Side-chain replacements in a minibinder directed at a Saccharibacillus monooxygenase

The starting design was a 92-residue minibinder that laid its second helix across helix, loop and strand residues of an antibiotic biosynthesis monooxygenase from Saccharibacillus. All structures, and the effects of all replacements, were predicted computationally rather than measured.

Target: MIIIHADMQIKPEKREAFLQTVQALVAGSQAEDGCLRYTLTQDVSNLDRFTMVEVWADEEAVQLHNASSHFTGFFKVSTDFFALPLKVEKFVAADQ

Starting design: DPRKYLNPEDRRIERTLFELLELLERVGKRAYAALVRAYKRALARSRGPADREEITKDFRFKALMLSYNVSEIRSDIKNALRRLYREAVARQ

Structure prediction before any mutation:
Amino acid sequence: MIIIHADMQIKPEKREAFLQTVQALVAGSQAEDGCLRYTLTQDVSNLDRFTMVEVWADEEAVQLHNASSHFTGFFKVSTDFFALPLKVEKFVAADQ
Amino acid sequence: DPRKYLNPEDRRIERTLFELLELLERVGKRAYAALVRAYKRALARSRGPADREEITKDFRFKALMLSYNVSEIRSDIKNALRRLYREAVARQ
Repeated sequence: MIIIHADMQIKPEKREAFLQTVQALVAGSQAEDGCLRYTLTQDVSNLDRFTMVEVWADEEAVQLHNASSHFTGFFKVSTDFFALPLKVEKFVAADQ
Repeated sequence: DPRKYLNPEDRRIERTLFELLELLERVGKRAYAALVRAYKRALARSRGPADREEITKDFRFKALMLSYNVSEIRSDIKNALRRLYREAVARQ
């Protein structure tokens, strides 16, 4: 089981556009067979900071997601939304 | 300190993983510089403001994807380090 936290710092003037645009990414990702969780969260102390909290069945599911049209399509339309480089943290959850 | 439980083979693996982190950063910087050079060449050949806007969007997209990929690989290398330390502690 793979857990991903994708940390996104959004430009304040782009926050509304980001929230509108990201809906297709969330919906498309949640429809993937290997997706166990795909949730956008917002930092209550910094309203322009978001984390995508993702749970995937395995590494193959992650690779299919990274190749998906909803993933690549989101980045094509959001090129000017980010104030900082994305930070991705990936964890392998033990099935112990 | 989990590093005190590393055997000689573990220490070689640890060194290799830190070297991979350094290599990743160098490759990421070189890839970004190559994107910048391609971007500048495309701008020099552009046919107007609309063409320049599309060229800039393409550059920004490629830079975002590079950043995402580098960040994911960095996380994988760091997880390998965490596993190395966890396993060394467990063997004591």

At one end of the interface, binder F61, L64, M65 and Y68 covered a largely nonpolar patch around target F71, F75, T79 and F82, with binder R60 alongside. Farther along the helix, binder S71 hydrogen-bonded to the backbone of target V88, and binder S75 and N79 to that of target K90. Binder E72 and D76 formed salt bridges with the same lysine. Each variant was made from, and compared with, the best design up to that point, termed the working design. All replacements refer to the binder.

1. E72R gave a poorer predicted binder. The glutamate had paired with target K90 and hydrogen-bonded to target N66, while lying near the like charge of target E59. Arginine paired with E59 instead, but lost the hydrogen bond and brought a positive charge close to K90, apparently exchanging one repulsion for another.

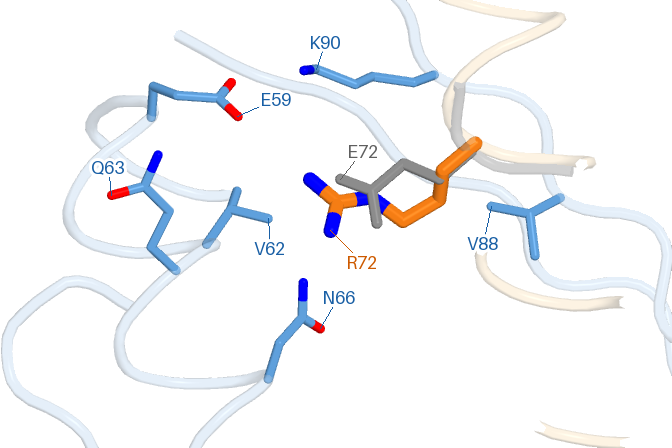
E72R is shown near target E59, N66 and K90, with the old side chain gray, the new one orange and target residues blue. Each close-up shows one of several predicted models, with close polar atoms joined by dashes; the discussion ignores those that don't recur across predictions.

2. L64V with S71Y decreased predicted affinity. The shorter valine met target F75 and T79 but no longer reached target F82. Tyrosine lay against target L86, K87 and V88 without the serine's backbone hydrogen bond. Either loss could have been responsible.

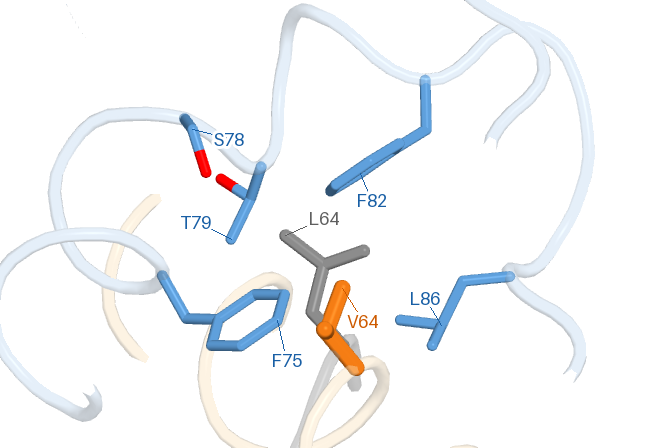
L64V is shown with target F75, T79, F82 and L86.

3. The combination of E72Q and S75H was computed to be highly unfavorable. Both original residues had engaged target K90, through a salt bridge and a backbone hydrogen bond, respectively. The variant could not be placed reliably on the target, so its contacts and the share of each replacement remained unknown.

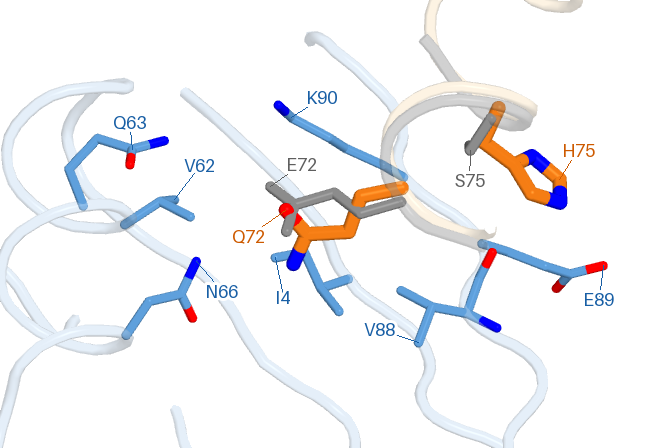
E72Q and S75H are shown with target N66, V88, E89 and K90.

4. R60I left predicted affinity about the same. Isoleucine rested against target T79 as arginine had, suggesting that this contact did not require a charge. The working design kept R60.

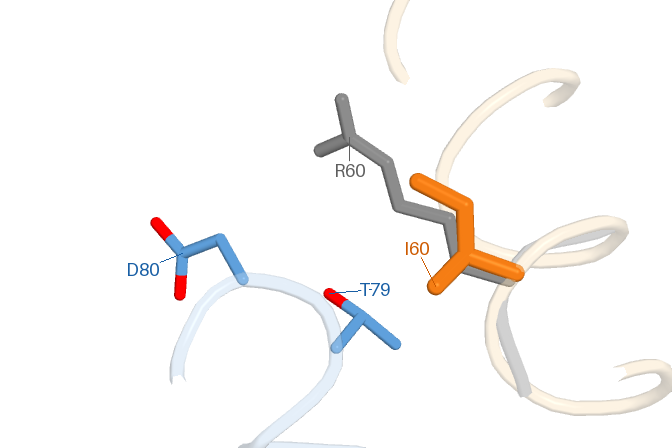
R60I is shown beside target T79 and D80.

5. With D76W, predicted affinity was far lower. The aspartate had formed a salt bridge with target K90, which a bulky, neutral indole cannot reproduce. No dependable binding geometry emerged, leaving open whether lost charge or added size mattered more.

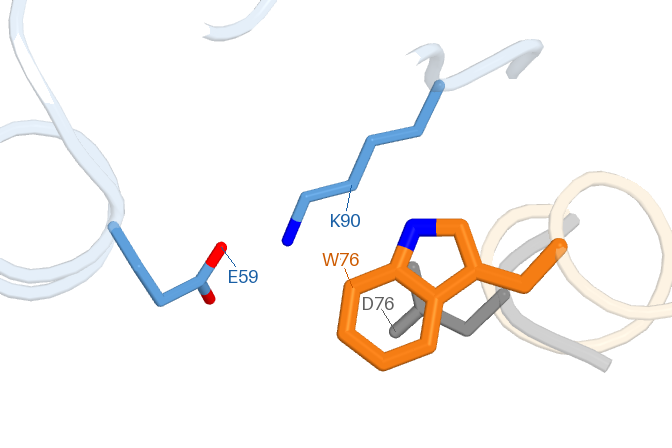
D76W is shown with target E59 and K90.

6. F61L was computed to be roughly neutral. Leucine retained the phenylalanine's contacts with target F75 and K76 and added target T79, while nearby contacts were both gained and lost. An aromatic ring seemed dispensable here, but the variant was not adopted.

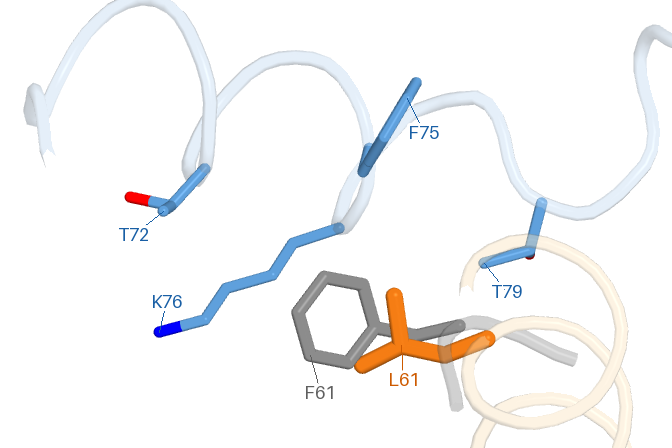
F61L is shown with target F75, K76 and T79.

7. E72M increased predicted affinity. Methionine gave up the salt bridge to target K90 and the hydrogen bond to target N66, and lay against target V88 and K90. Binder Y68 now hydrogen-bonded to N66, although binder S71 lost its bond to the V88 backbone. A flexible, uncharged side chain plausibly suited a site where either charge met repulsion, from target E59 or K90. This variant became the working design.

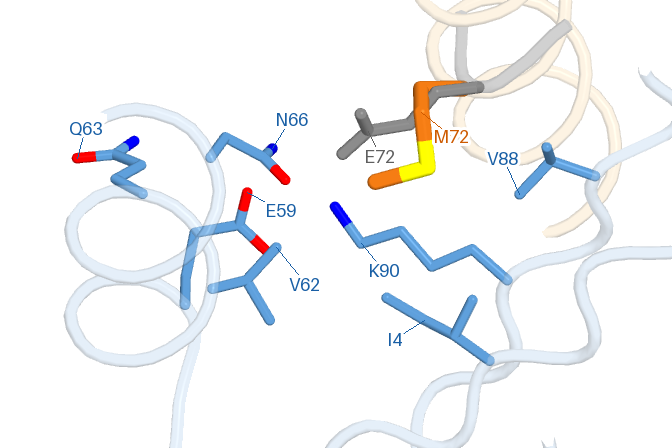
E72M is shown among target E59, N66, V88 and K90.

8. L64F lowered predicted affinity. In the working design, leucine touched target F75, T79, F82 and L86, and phenylalanine touched the same residues. Binder M65, however, lost contact with F75, so the larger ring may have disturbed its neighbor's fit.

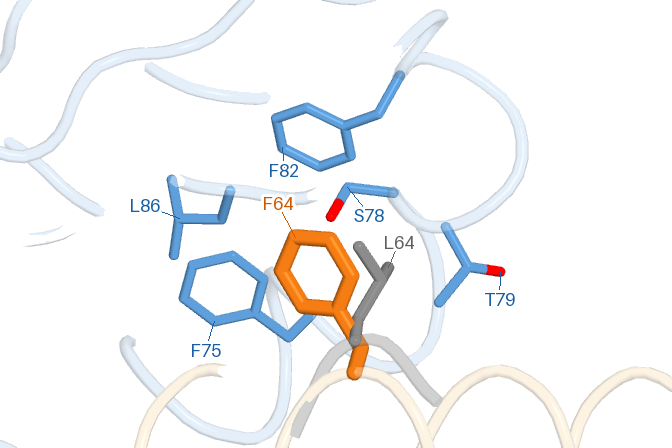
L64F is shown with target F75, T79, F82 and L86.

9. M65F was computed to be unfavorable. Like methionine, phenylalanine contacted target F71 and F75, and contacts were gained elsewhere, including the hydrogen bond from binder S71 to the target V88 backbone. The contacts did not explain the result.

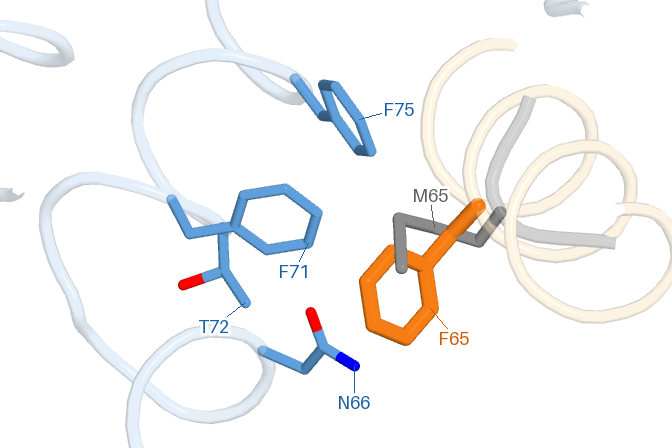
M65F is shown beside target F71 and F75.

10. D76T made a poorer predicted binder. The salt bridge with target K90 became a hydrogen bond. Although binder S71 regained its backbone bond and binder M72 reached target I4, these gains apparently did not offset the loss of a negative charge beside the lysine.

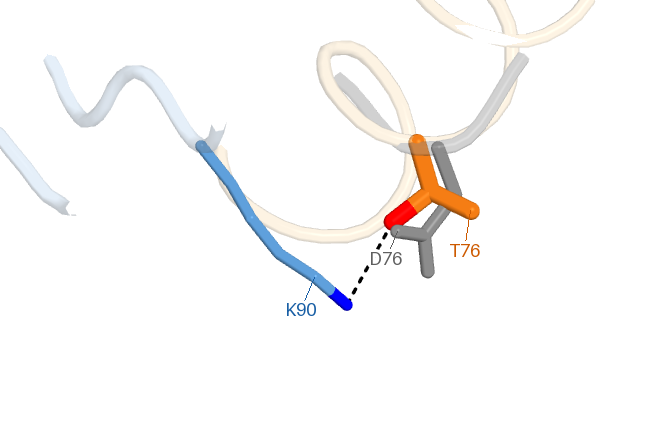
D76T is shown beside target K90.

11. Predicted affinity decreased with K57L and R60Q. Binder position 57 only grazed target T79 with either side chain. R60 had contacted target T79 and D80, whereas glutamine hydrogen-bonded to T79 and no longer reached D80. Removing positive charge near that aspartate may have been costly, but the replacements were not separated.

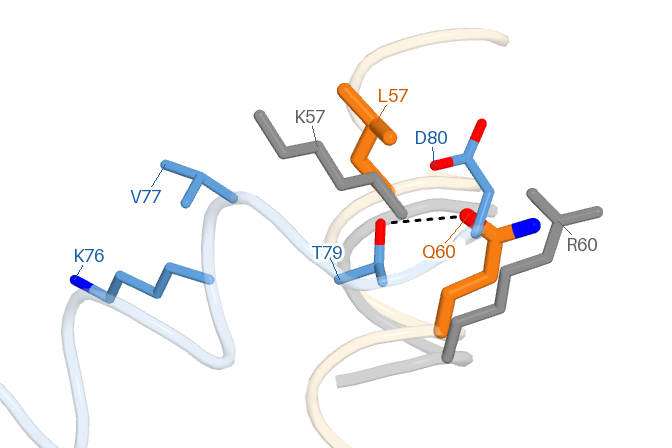
K57L and R60Q are shown with target K76, T79 and D80.

12. L64F together with D76G gave a much poorer predicted binder. Its position on the target was too uncertain for contacts to be assigned. L64F had been unfavorable alone, and glycine probably compounded this by removing the carboxylate that paired with target K90 and by loosening the helix.

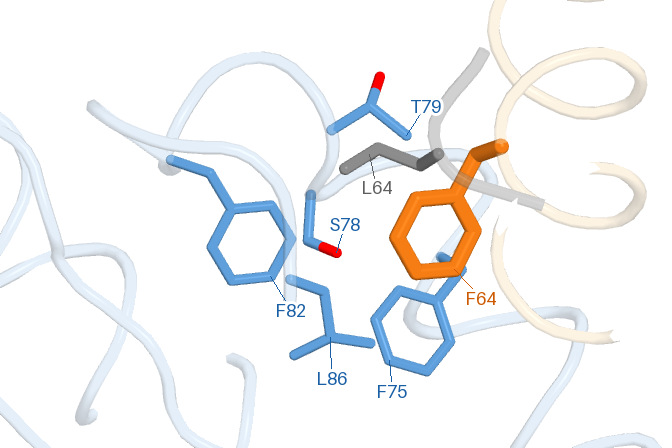
L64F is shown among target F75, T79, F82 and L86.

13. K57T had no appreciable effect on predicted affinity. Threonine made fuller contact with target T79 than lysine had, and binder S71 regained its bond to the target V88 backbone. Position 57 appeared to be peripheral, and K57 was retained.

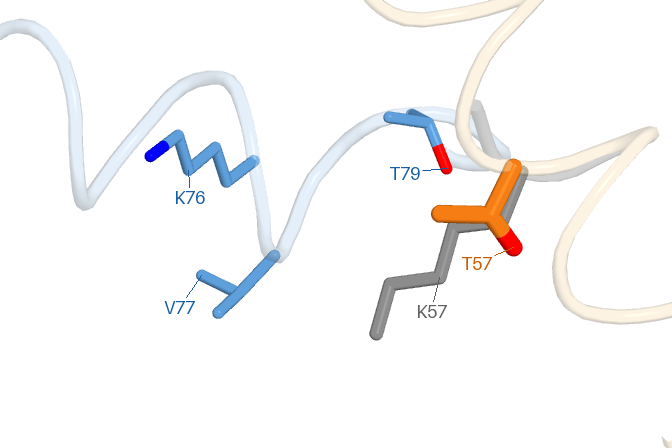
K57T is shown with target K76, V77 and T79.

14. Predicted affinity was essentially unchanged by R82V. Arginine had leaned on target F91, whereas valine made no persistent contact with the target. That interaction therefore seemed to contribute little, and the working design stayed as it was.

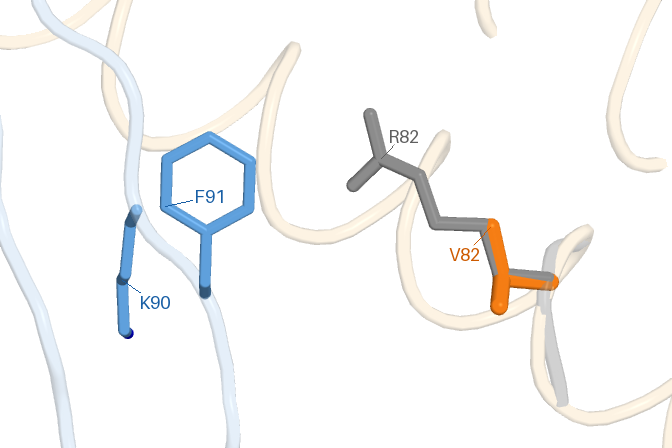
R82V is shown near target K90 and F91.

15. Pairing L64F with M65R was computed to be unfavorable. Binder position 64 lost target F82, and binder R60 lost target T79. Where methionine had met target F71 and F75, arginine found no stable partner. A charge would be expected to suit this aromatic patch poorly, but L64F was unfavorable by itself, so the cost of M65R remained uncertain.

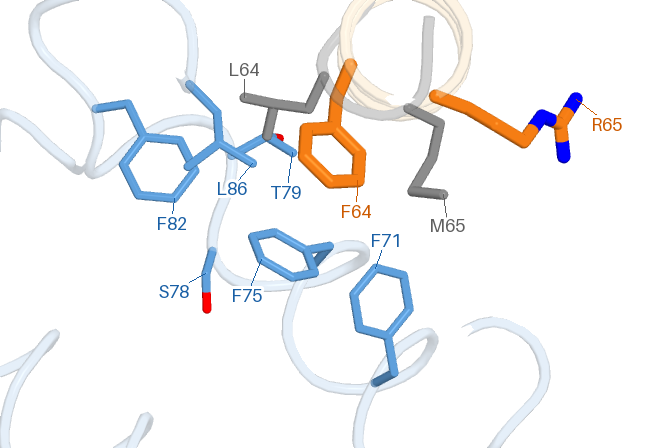
L64F and M65R are shown with target F71, F75, T79 and F82.

16. F61L with S71Q greatly increased predicted affinity. Leucine again added target T79 to its contacts with target F75 and K76. Serine had merely touched target V88 in the working design, whereas the longer glutamine hydrogen-bonded to the backbone of target L86 and V88 and lay along target K87. Its amide can both donate and accept hydrogen bonds, which suits exposed backbone. The neutral result of variant 6 pointed to glutamine as the likelier cause, although that variant lacked M72 and a joint effect remained possible. Both replacements entered the working design.

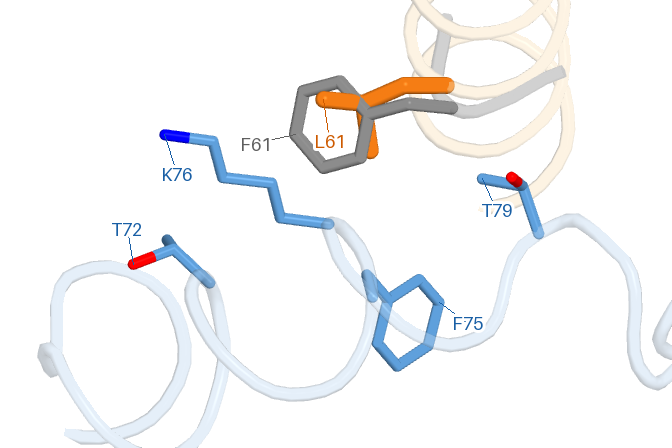
F61L is shown beside target F75, K76 and T79.

17. With K57R and L61K, predicted affinity was lower. Binder position 57 remained marginal, brushing target K76 instead of target T79. Lysine at position 61 kept contact with target F75 and K76 but lost T79, which binder L64 picked up. A positive charge beside K76 and a nonpolar ring may have been unsuitable, though neither replacement was examined alone.

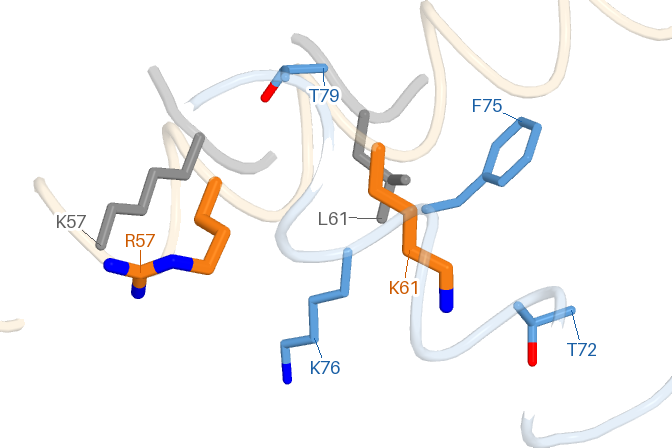
K57R and L61K are shown with target F75, K76 and T79.

The best design overall was variant 16, which carried F61L, S71Q and E72M. It was a far better predicted binder than the starting design, and its interface was modelled with confidence.

Final design: DPRKYLNPEDRRIERTLFELLELLERVGKRAYAALVRAYKRALARSRGPADREEITKDFRLKALMLSYNVQMIRSDIKNALRRLYREAVARQ

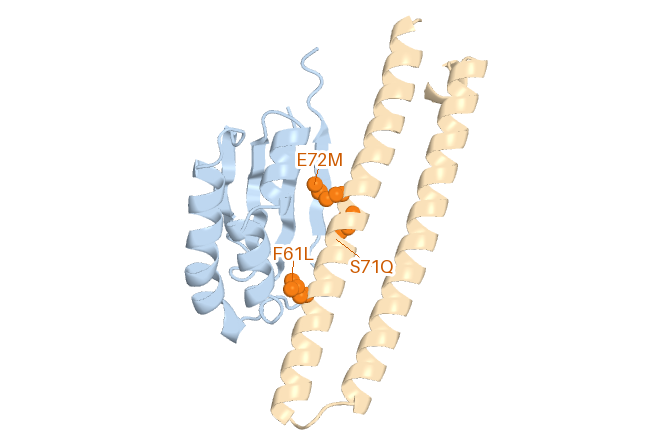
The final complex is shown with the target pale blue, the binder pale orange and the side chains that differ from the start as orange spheres.

Against the patch around target F75, the predictions favored moderately sized nonpolar side chains: leucine at binder position 61 (where phenylalanine was comparable), leucine at 64 and methionine at 65. Beside them, binder Y68 spanned target N66, F71 and V88. Along the target strand, they favored glutamine at binder position 71 to reach the backbone, uncharged methionine at 72, and aspartate at 76 to pair with target K90, with binder S75 and N79 bonding to that lysine's backbone. Binder R60 paired with target D80 in the final design, although positions 57, 60 and 82 each tolerated a single uncharged replacement. The predictions argued against phenylalanine at binder position 64 or 65, a charge at 72, and loss of the carboxylate at 76. Less certainly, because they appeared only in paired replacements, valine at 64, tyrosine at 71, histidine at 75 and positive charges at 61 or 65 were also disfavored.